User: The target is an Smr domain-containing protein from Choreotrichia.

Target sequence: MEIHELQRKIEQNRSKTSEFVFNSRNTEKSVNVMIDLHGLTKVEALRVTRTRLQMTQDGLTAGSINPNAGDNKNHFFKIVAGAGNHSGVRGAVLKPAVEKMLIENNYEHYANMQHGVFLVRLRK

Starting antibody Fv, numbered sequentially along the heavy (H:) and light (L:) chains: VH: DVQLQESGPSLVKPSQTLSLTCSVTGDSVAFGPWSWIRKFPGNRLEYMGYVFFRGITFYNPSLKSRISITRDTSKNQYYLDLNSVTTEDTATYYCANYYFDYWGQGTLVTVSA VL: DIVLTQSPATLSVTPGNSVSLSCRASQSIGKVLHWYQQKSHESPRLLIKYADTRESGIPSRFRGRGRGTRFRLSINSVETEDFGMYFCQQSAIPNQTFGGGTKLEIK

All structures and effects here are predicted, and none rests on a binding measurement.

With this Fv as the template, what comes of G to Q at position H:32, F to M at position H:53 and S to K at position L:91?

Advisor: The mutant scores below the template, which stays. H:F53 in CDR-H2 originally lies against target F22, L40, E44 and V48, while H:G32 only grazes target T51 and L:S91 target D58. The mutant has no reliable pose, so its contacts are unknown and no one edit can be blamed.

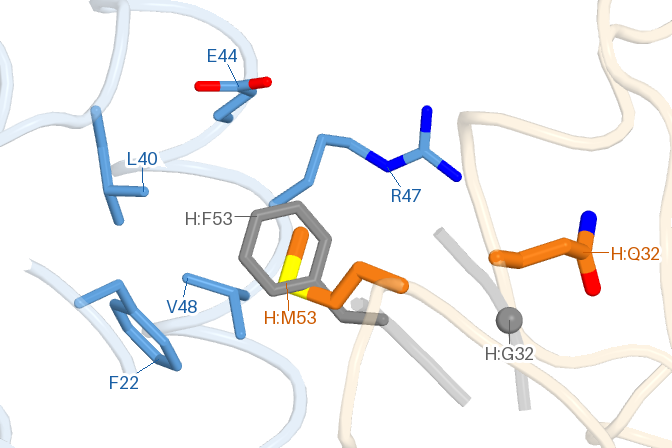
F to M at position H:53 and G to Q at position H:32 are overlaid on the earlier pose, with old side chains gray, new ones orange and target F22, L40, E44, R47 and V48 blue. The close-ups each come from a single predicted structure, whose polar contacts are dashed; a bond that most other predictions lack is treated as absent in the text.

User: What about K to N at position L:31?

Advisor: Predicted affinity increases, and this mutant becomes the template. Lysine and asparagine at this CDR-L1 position both just brush target T61, so the contacts do not explain the gain.

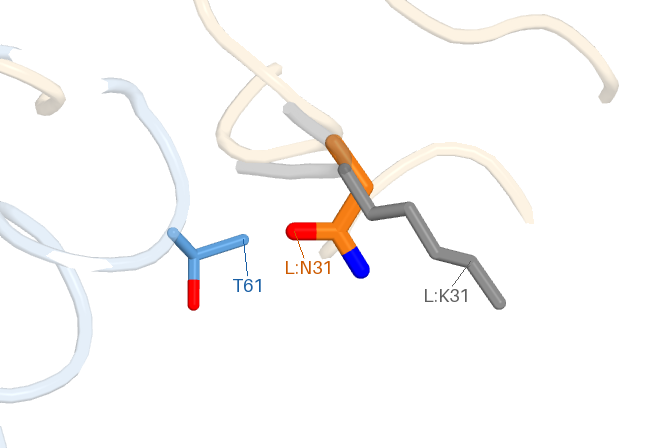
K to N at position L:31 is shown beside target T61.

User: How do Y to F at position H:50, F to G at position H:53 and G to I at position H:55 fare together?

Advisor: They are computed to be unfavorable and are dropped. H:50 remains marginal to target M55, and H:I55 gains contact with target N23, but H:G53 keeps none of the ring's packing. Neighboring H:R54 also loses its hydrogen bond to target S18, its contact with F22 and its salt bridge with E44. A loosened CDR-H2 is the likely cause, though the edits are not separated.

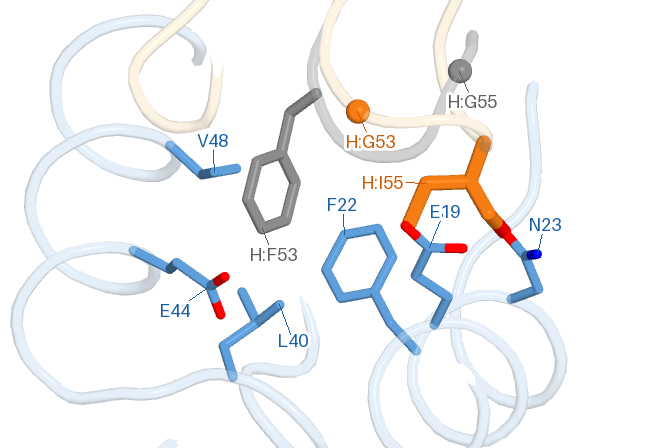
F to G at position H:53 and G to I at position H:55 appear with target E19, F22, N23, L40, E44 and V48.

User: And G to D at position H:32 alone?

Advisor: The modelled interaction gets stronger, making this the new template. Where glycine hardly reached target T51, the CDR-H1 aspartate hydrogen-bonds to it and rests against both T51 and V48. A short carboxylate is a natural partner for a threonine hydroxyl.

The pose also shifts. H:F31 leaves target V43 and R47 for F22, H:F52 leaves V48, and the H:G26 backbone hydrogen-bonds to R47. H:F53 now sits among target F22, N26, T27, V31 and R52. The gain may reflect this rearrangement as well as the aspartate's own bond.

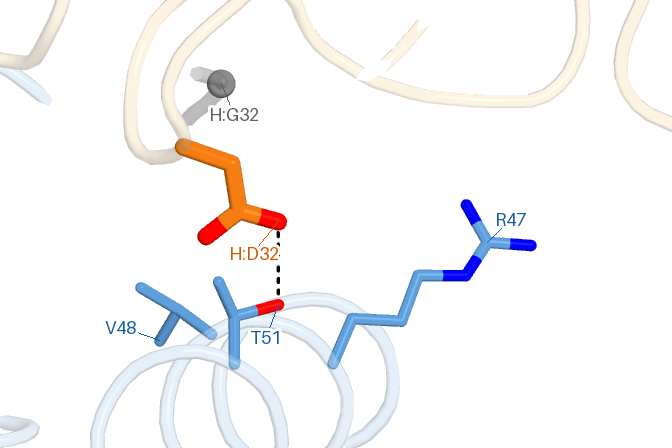
G to D at position H:32 is drawn with target R47, V48 and T51, the old binder overlaid on the new pose.

User: What does I to T at position L:29 do?

Advisor: It is predicted to be neutral and is not kept. The isoleucine skims target T61 and the threonine skims A62, so this CDR-L1 position seems too peripheral for the added polarity to matter.

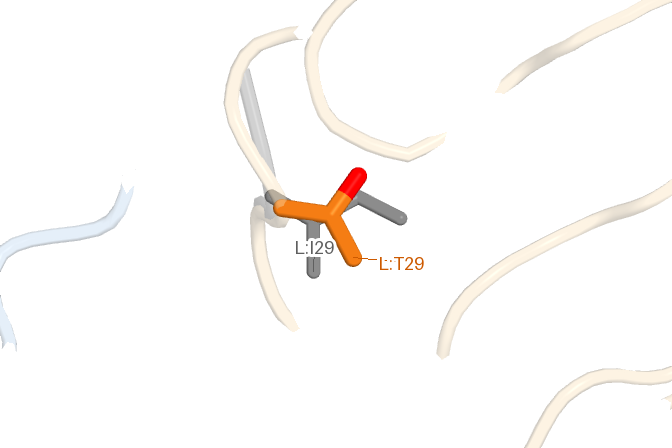
I to T at position L:29 is shown, with no target residue near enough to draw.

User: How about F to S at position H:53?

Advisor: Predicted affinity decreases sharply, so the template keeps phenylalanine. Serine hydrogen-bonds to target R52, and H:R54 picks up contact with target T27, but the ring's packing against F22, N26, T27, V31 and R52 disappears. A small polar group apparently cannot replace that broad hydrophobic surface.

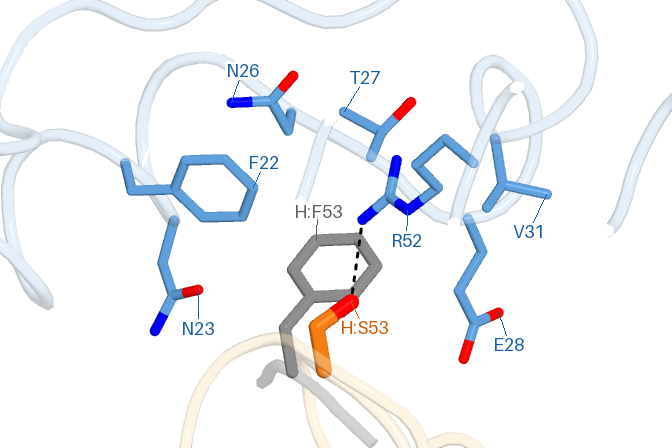
F to S at position H:53 is shown among target F22, N26, T27, V31 and R52.

User: What is the effect of P to M at position L:94?

Advisor: The mutant scores about level with the template, and proline stays. Neither residue at this CDR-L3 position makes lasting contact with the target, which probably accounts for the indifference.

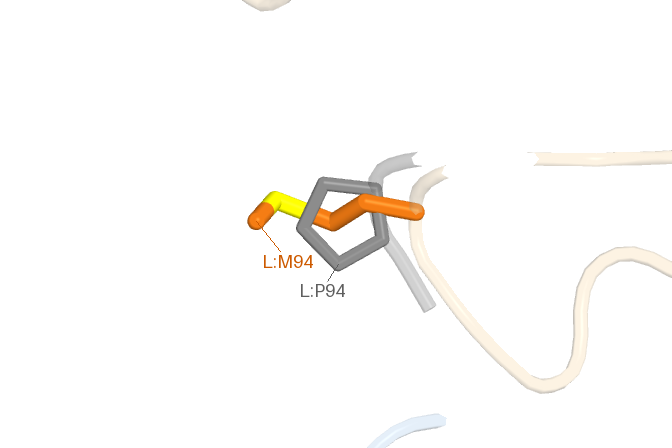
P to M at position L:94 appears with no target residue in drawing range.

User: What happens with D to W at position H:27, F to Y at position H:53 and V to K at position L:32?

Advisor: The combination is predicted to be strongly deleterious and is discarded. H:W27 still touches target R47 but cannot form the aspartate's salt bridge. H:Y53 retains most of the ring contacts and hydrogen-bonds to the backbone of target T27.

L:K32 trades valine's packing on target D58 and T61 for a salt bridge with D58, while L:Y50 loses both its hydrogen bond and its packing there. The lysine may be displacing the tyrosine, but any of the edits could contribute to the loss.

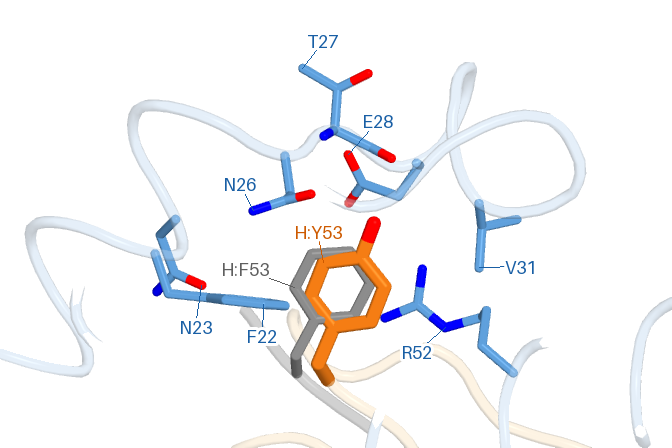
F to Y at position H:53 is drawn with target F22, N26, T27, V31 and R52.

User: And P to A at position H:33, Y to L at position H:98 and S to T at position L:91?

Advisor: The modelled interaction gets much weaker, and the template stands. H:P33 and H:Y98 both lie against target M55, whose flexible nonpolar side chain suits ring surfaces. Alanine makes no stable contact, leucine merely grazes target T51, and L:91 stays marginal to target D58.

The pose shifts, with H:F31 returning from target F22 to V43 and R47, and H:D32 forming a salt bridge with R47. Uncovering M55 plausibly matters, although no edit is isolated.

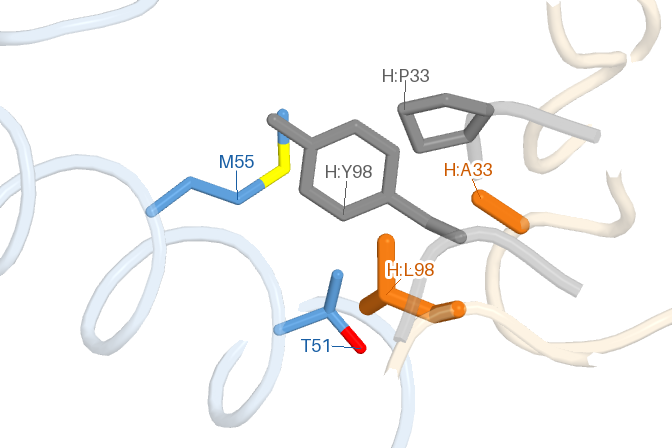
Y to L at position H:98 and P to A at position H:33 are shown with target T51 and M55.

User: What about S to A at position L:91?

Advisor: Predicted affinity is essentially unchanged, so serine remains. Both small CDR-L3 side chains only brush target D58, suggesting that the hydroxyl adds little in this template.

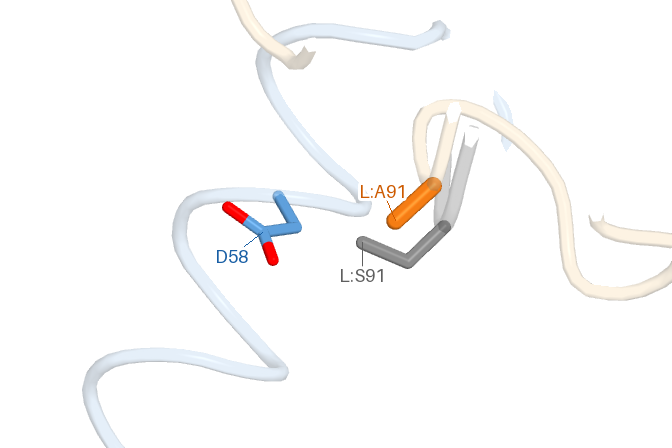
S to A at position L:91 is shown next to target D58.

User: How does the mutant with D to A at position H:27, Y to W at position H:99 and I to G at position L:93 compare?

Advisor: It scores above the template and replaces it, carrying all three edits forward. In CDR-H3, H:Y99 rested only on target Q54, whereas tryptophan spans T51, Q54 and M55 and hydrogen-bonds to T51. An indole offers both a wide face and an NH donor, which suits this mixed polar and nonpolar stretch of helix.

H:A27 keeps contact with target R47 without the salt bridge, and L:93 remains marginal to target S64. Elsewhere, L:S91 gains a hydrogen bond to target D58, while the H:G26 bond to R47 and the H:F53 contact with R52 vanish. Tryptophan is a plausible contributor, but the credit belongs to the set.

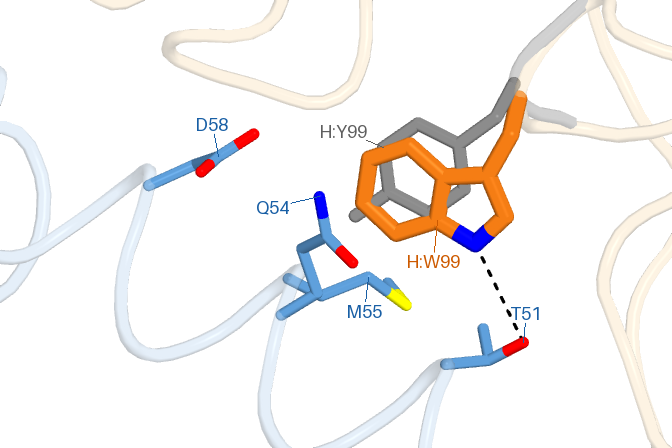
Y to W at position H:99 is drawn with target T51, Q54, M55 and D58.

User: What follows from F to H at position H:53, W to K at position H:99 and S to N at position L:91?

Advisor: This set is computed to be unfavorable and is not adopted. H:H53 hydrogen-bonds to target R52 but loses V31. H:K99 keeps target Q54, gives up T51 and M55, and brings a positive charge close to target R50, where repulsion is expected. L:N91 lacks serine's hydrogen bond to target D58. Each could carry part of the cost.

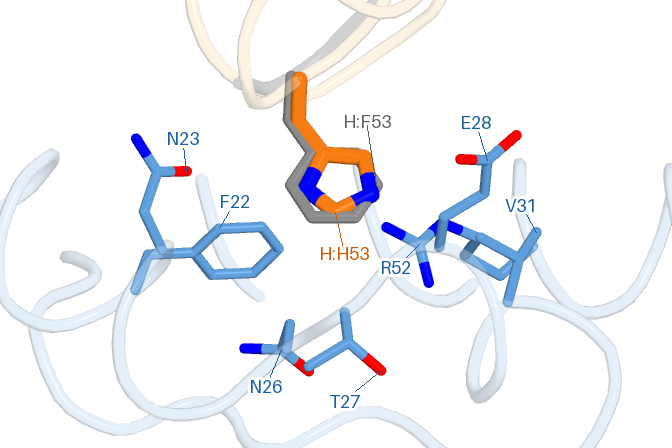
F to H at position H:53 appears with target F22, N26, T27, V31 and R52.

User: What of F to S at position H:52, R to E at position H:54 and Y to K at position L:50?

Advisor: The mutant scores far below the template and is set aside. In the template, H:F52 lies against target V31, R52 and M55, H:R54 hydrogen-bonds to the backbone of target N23 and N26, and L:Y50 in CDR-L2 bonds to and covers target D58. Glutamate cannot donate hydrogen bonds as arginine does, and two aromatic rings are removed. With no dependable pose for the mutant, these remain possible explanations only.

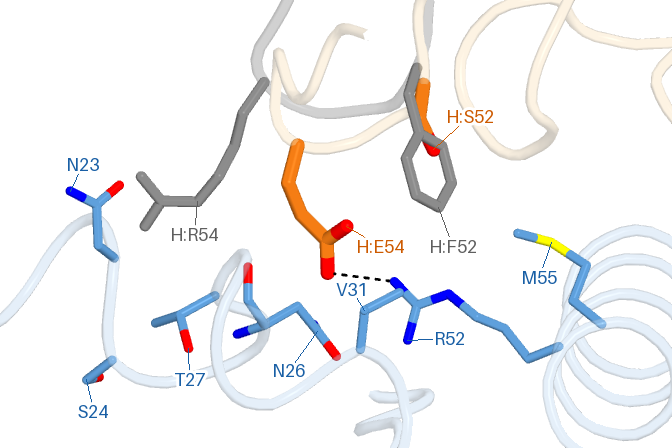
R to E at position H:54 and F to S at position H:52 are shown with target N23, N26, V31, R52 and M55.

User: And R to T at position H:54, Y to F at position L:50 and S to T at position L:91?

Advisor: Predicted affinity decreases greatly, leaving the template in place. The mutant's pose is too uncertain to read contacts from. H:T54 is probably too short to reach the backbone of target N23 and N26, L:F50 lacks the hydroxyl that bonds to target D58, and L:T91 alters another partner of D58. Their separate effects are unknown.

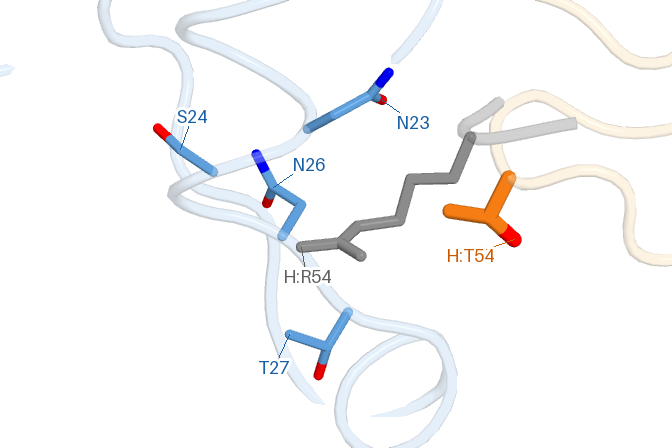
R to T at position H:54 is drawn near target N23, S24, N26 and T27.

User: What does S to Y at position L:91 do alone?

Advisor: It is predicted to be deleterious, and serine stays. Serine hydrogen-bonds to target D58 in this template, but tyrosine scarcely touches it. Since alanine was tolerated before that bond formed, the cost may come from the lost bond, the extra bulk or both.

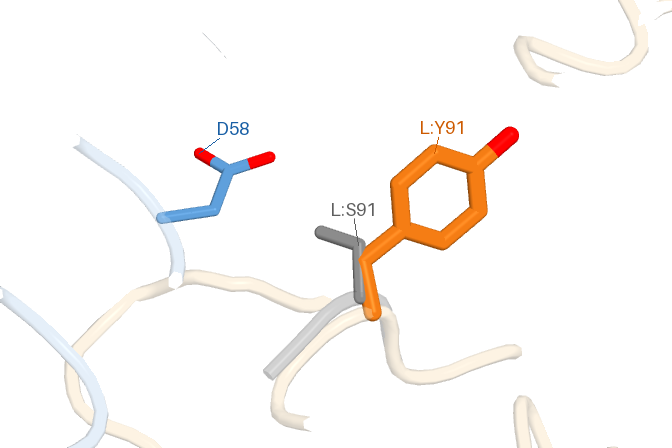
S to Y at position L:91 is shown beside target D58.

User: How about F to D at position H:31?

Advisor: The modelled interaction gets far weaker, so the edit is dropped. H:F31 in CDR-H1 nestles among target S18, E19, F22, L40, E44 and V48, while aspartate contacts only R47. A carboxylate likely suits neither the hydrophobic residues nor the glutamates of that pocket. The pose shifts, and although H:P33 and H:F52 gain contact with target T51, H:D32 loses its hold on T51 and V48.

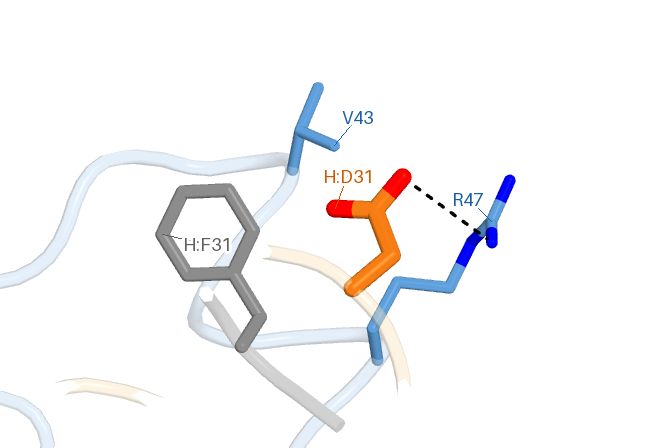
F to D at position H:31 appears with target V43 and R47, the old binder overlaid on the new pose.

User: Which design comes out best overall?

Advisor: It is the current template, which scores far above the start and has a confidently predicted interface. It carries D to A at position H:27, G to D at position H:32, Y to W at position H:99, K to N at position L:31 and I to G at position L:93.

Final sequence: VH: DVQLQESGPSLVKPSQTLSLTCSVTGASVAFDPWSWIRKFPGNRLEYMGYVFFRGITFYNPSLKSRISITRDTSKNQYYLDLNSVTTEDTATYYCANYWFDYWGQGTLVTVSA VL: DIVLTQSPATLSVTPGNSVSLSCRASQSIGNVLHWYQQKSHESPRLLIKYADTRESGIPSRFRGRGRGTRFRLSINSVETEDFGMYFCQQSAGPNQTFGGGTKLEIK

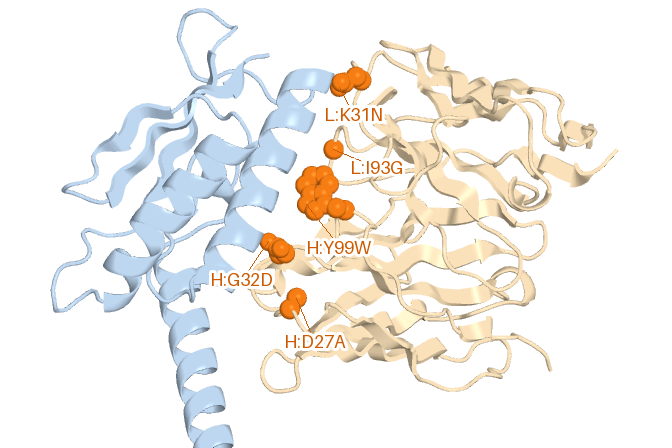
The whole final complex has the target in pale blue, the binder in pale orange and the side chains that differ from the start as orange spheres.

User: What does this target want from a binder?

Advisor: The predictions favor phenylalanines at H:31 and H:53 around target F22, and aspartate at H:32 bonding to target T51. With less direct support from combined edits, they favor rings at H:33, H:52, H:98 and H:99 over target M55, with tryptophan at H:99 also reaching T51. They likewise favor arginine at H:54 for the target's N23 and N26 backbone, and tyrosine at L:50 with a small serine at L:91 for target D58. Asparagine at L:31 is preferred to lysine for reasons the contacts leave open, while L:29 and L:94 tolerate the edits tried.

The clearest things to avoid are small polar replacements for H:F31 or H:F53 and a bulky ring at L:91. Lysine at H:99 or L:32 is also suspect, and a new hydrogen bond or salt bridge is not expected to make up for losing broad aromatic packing.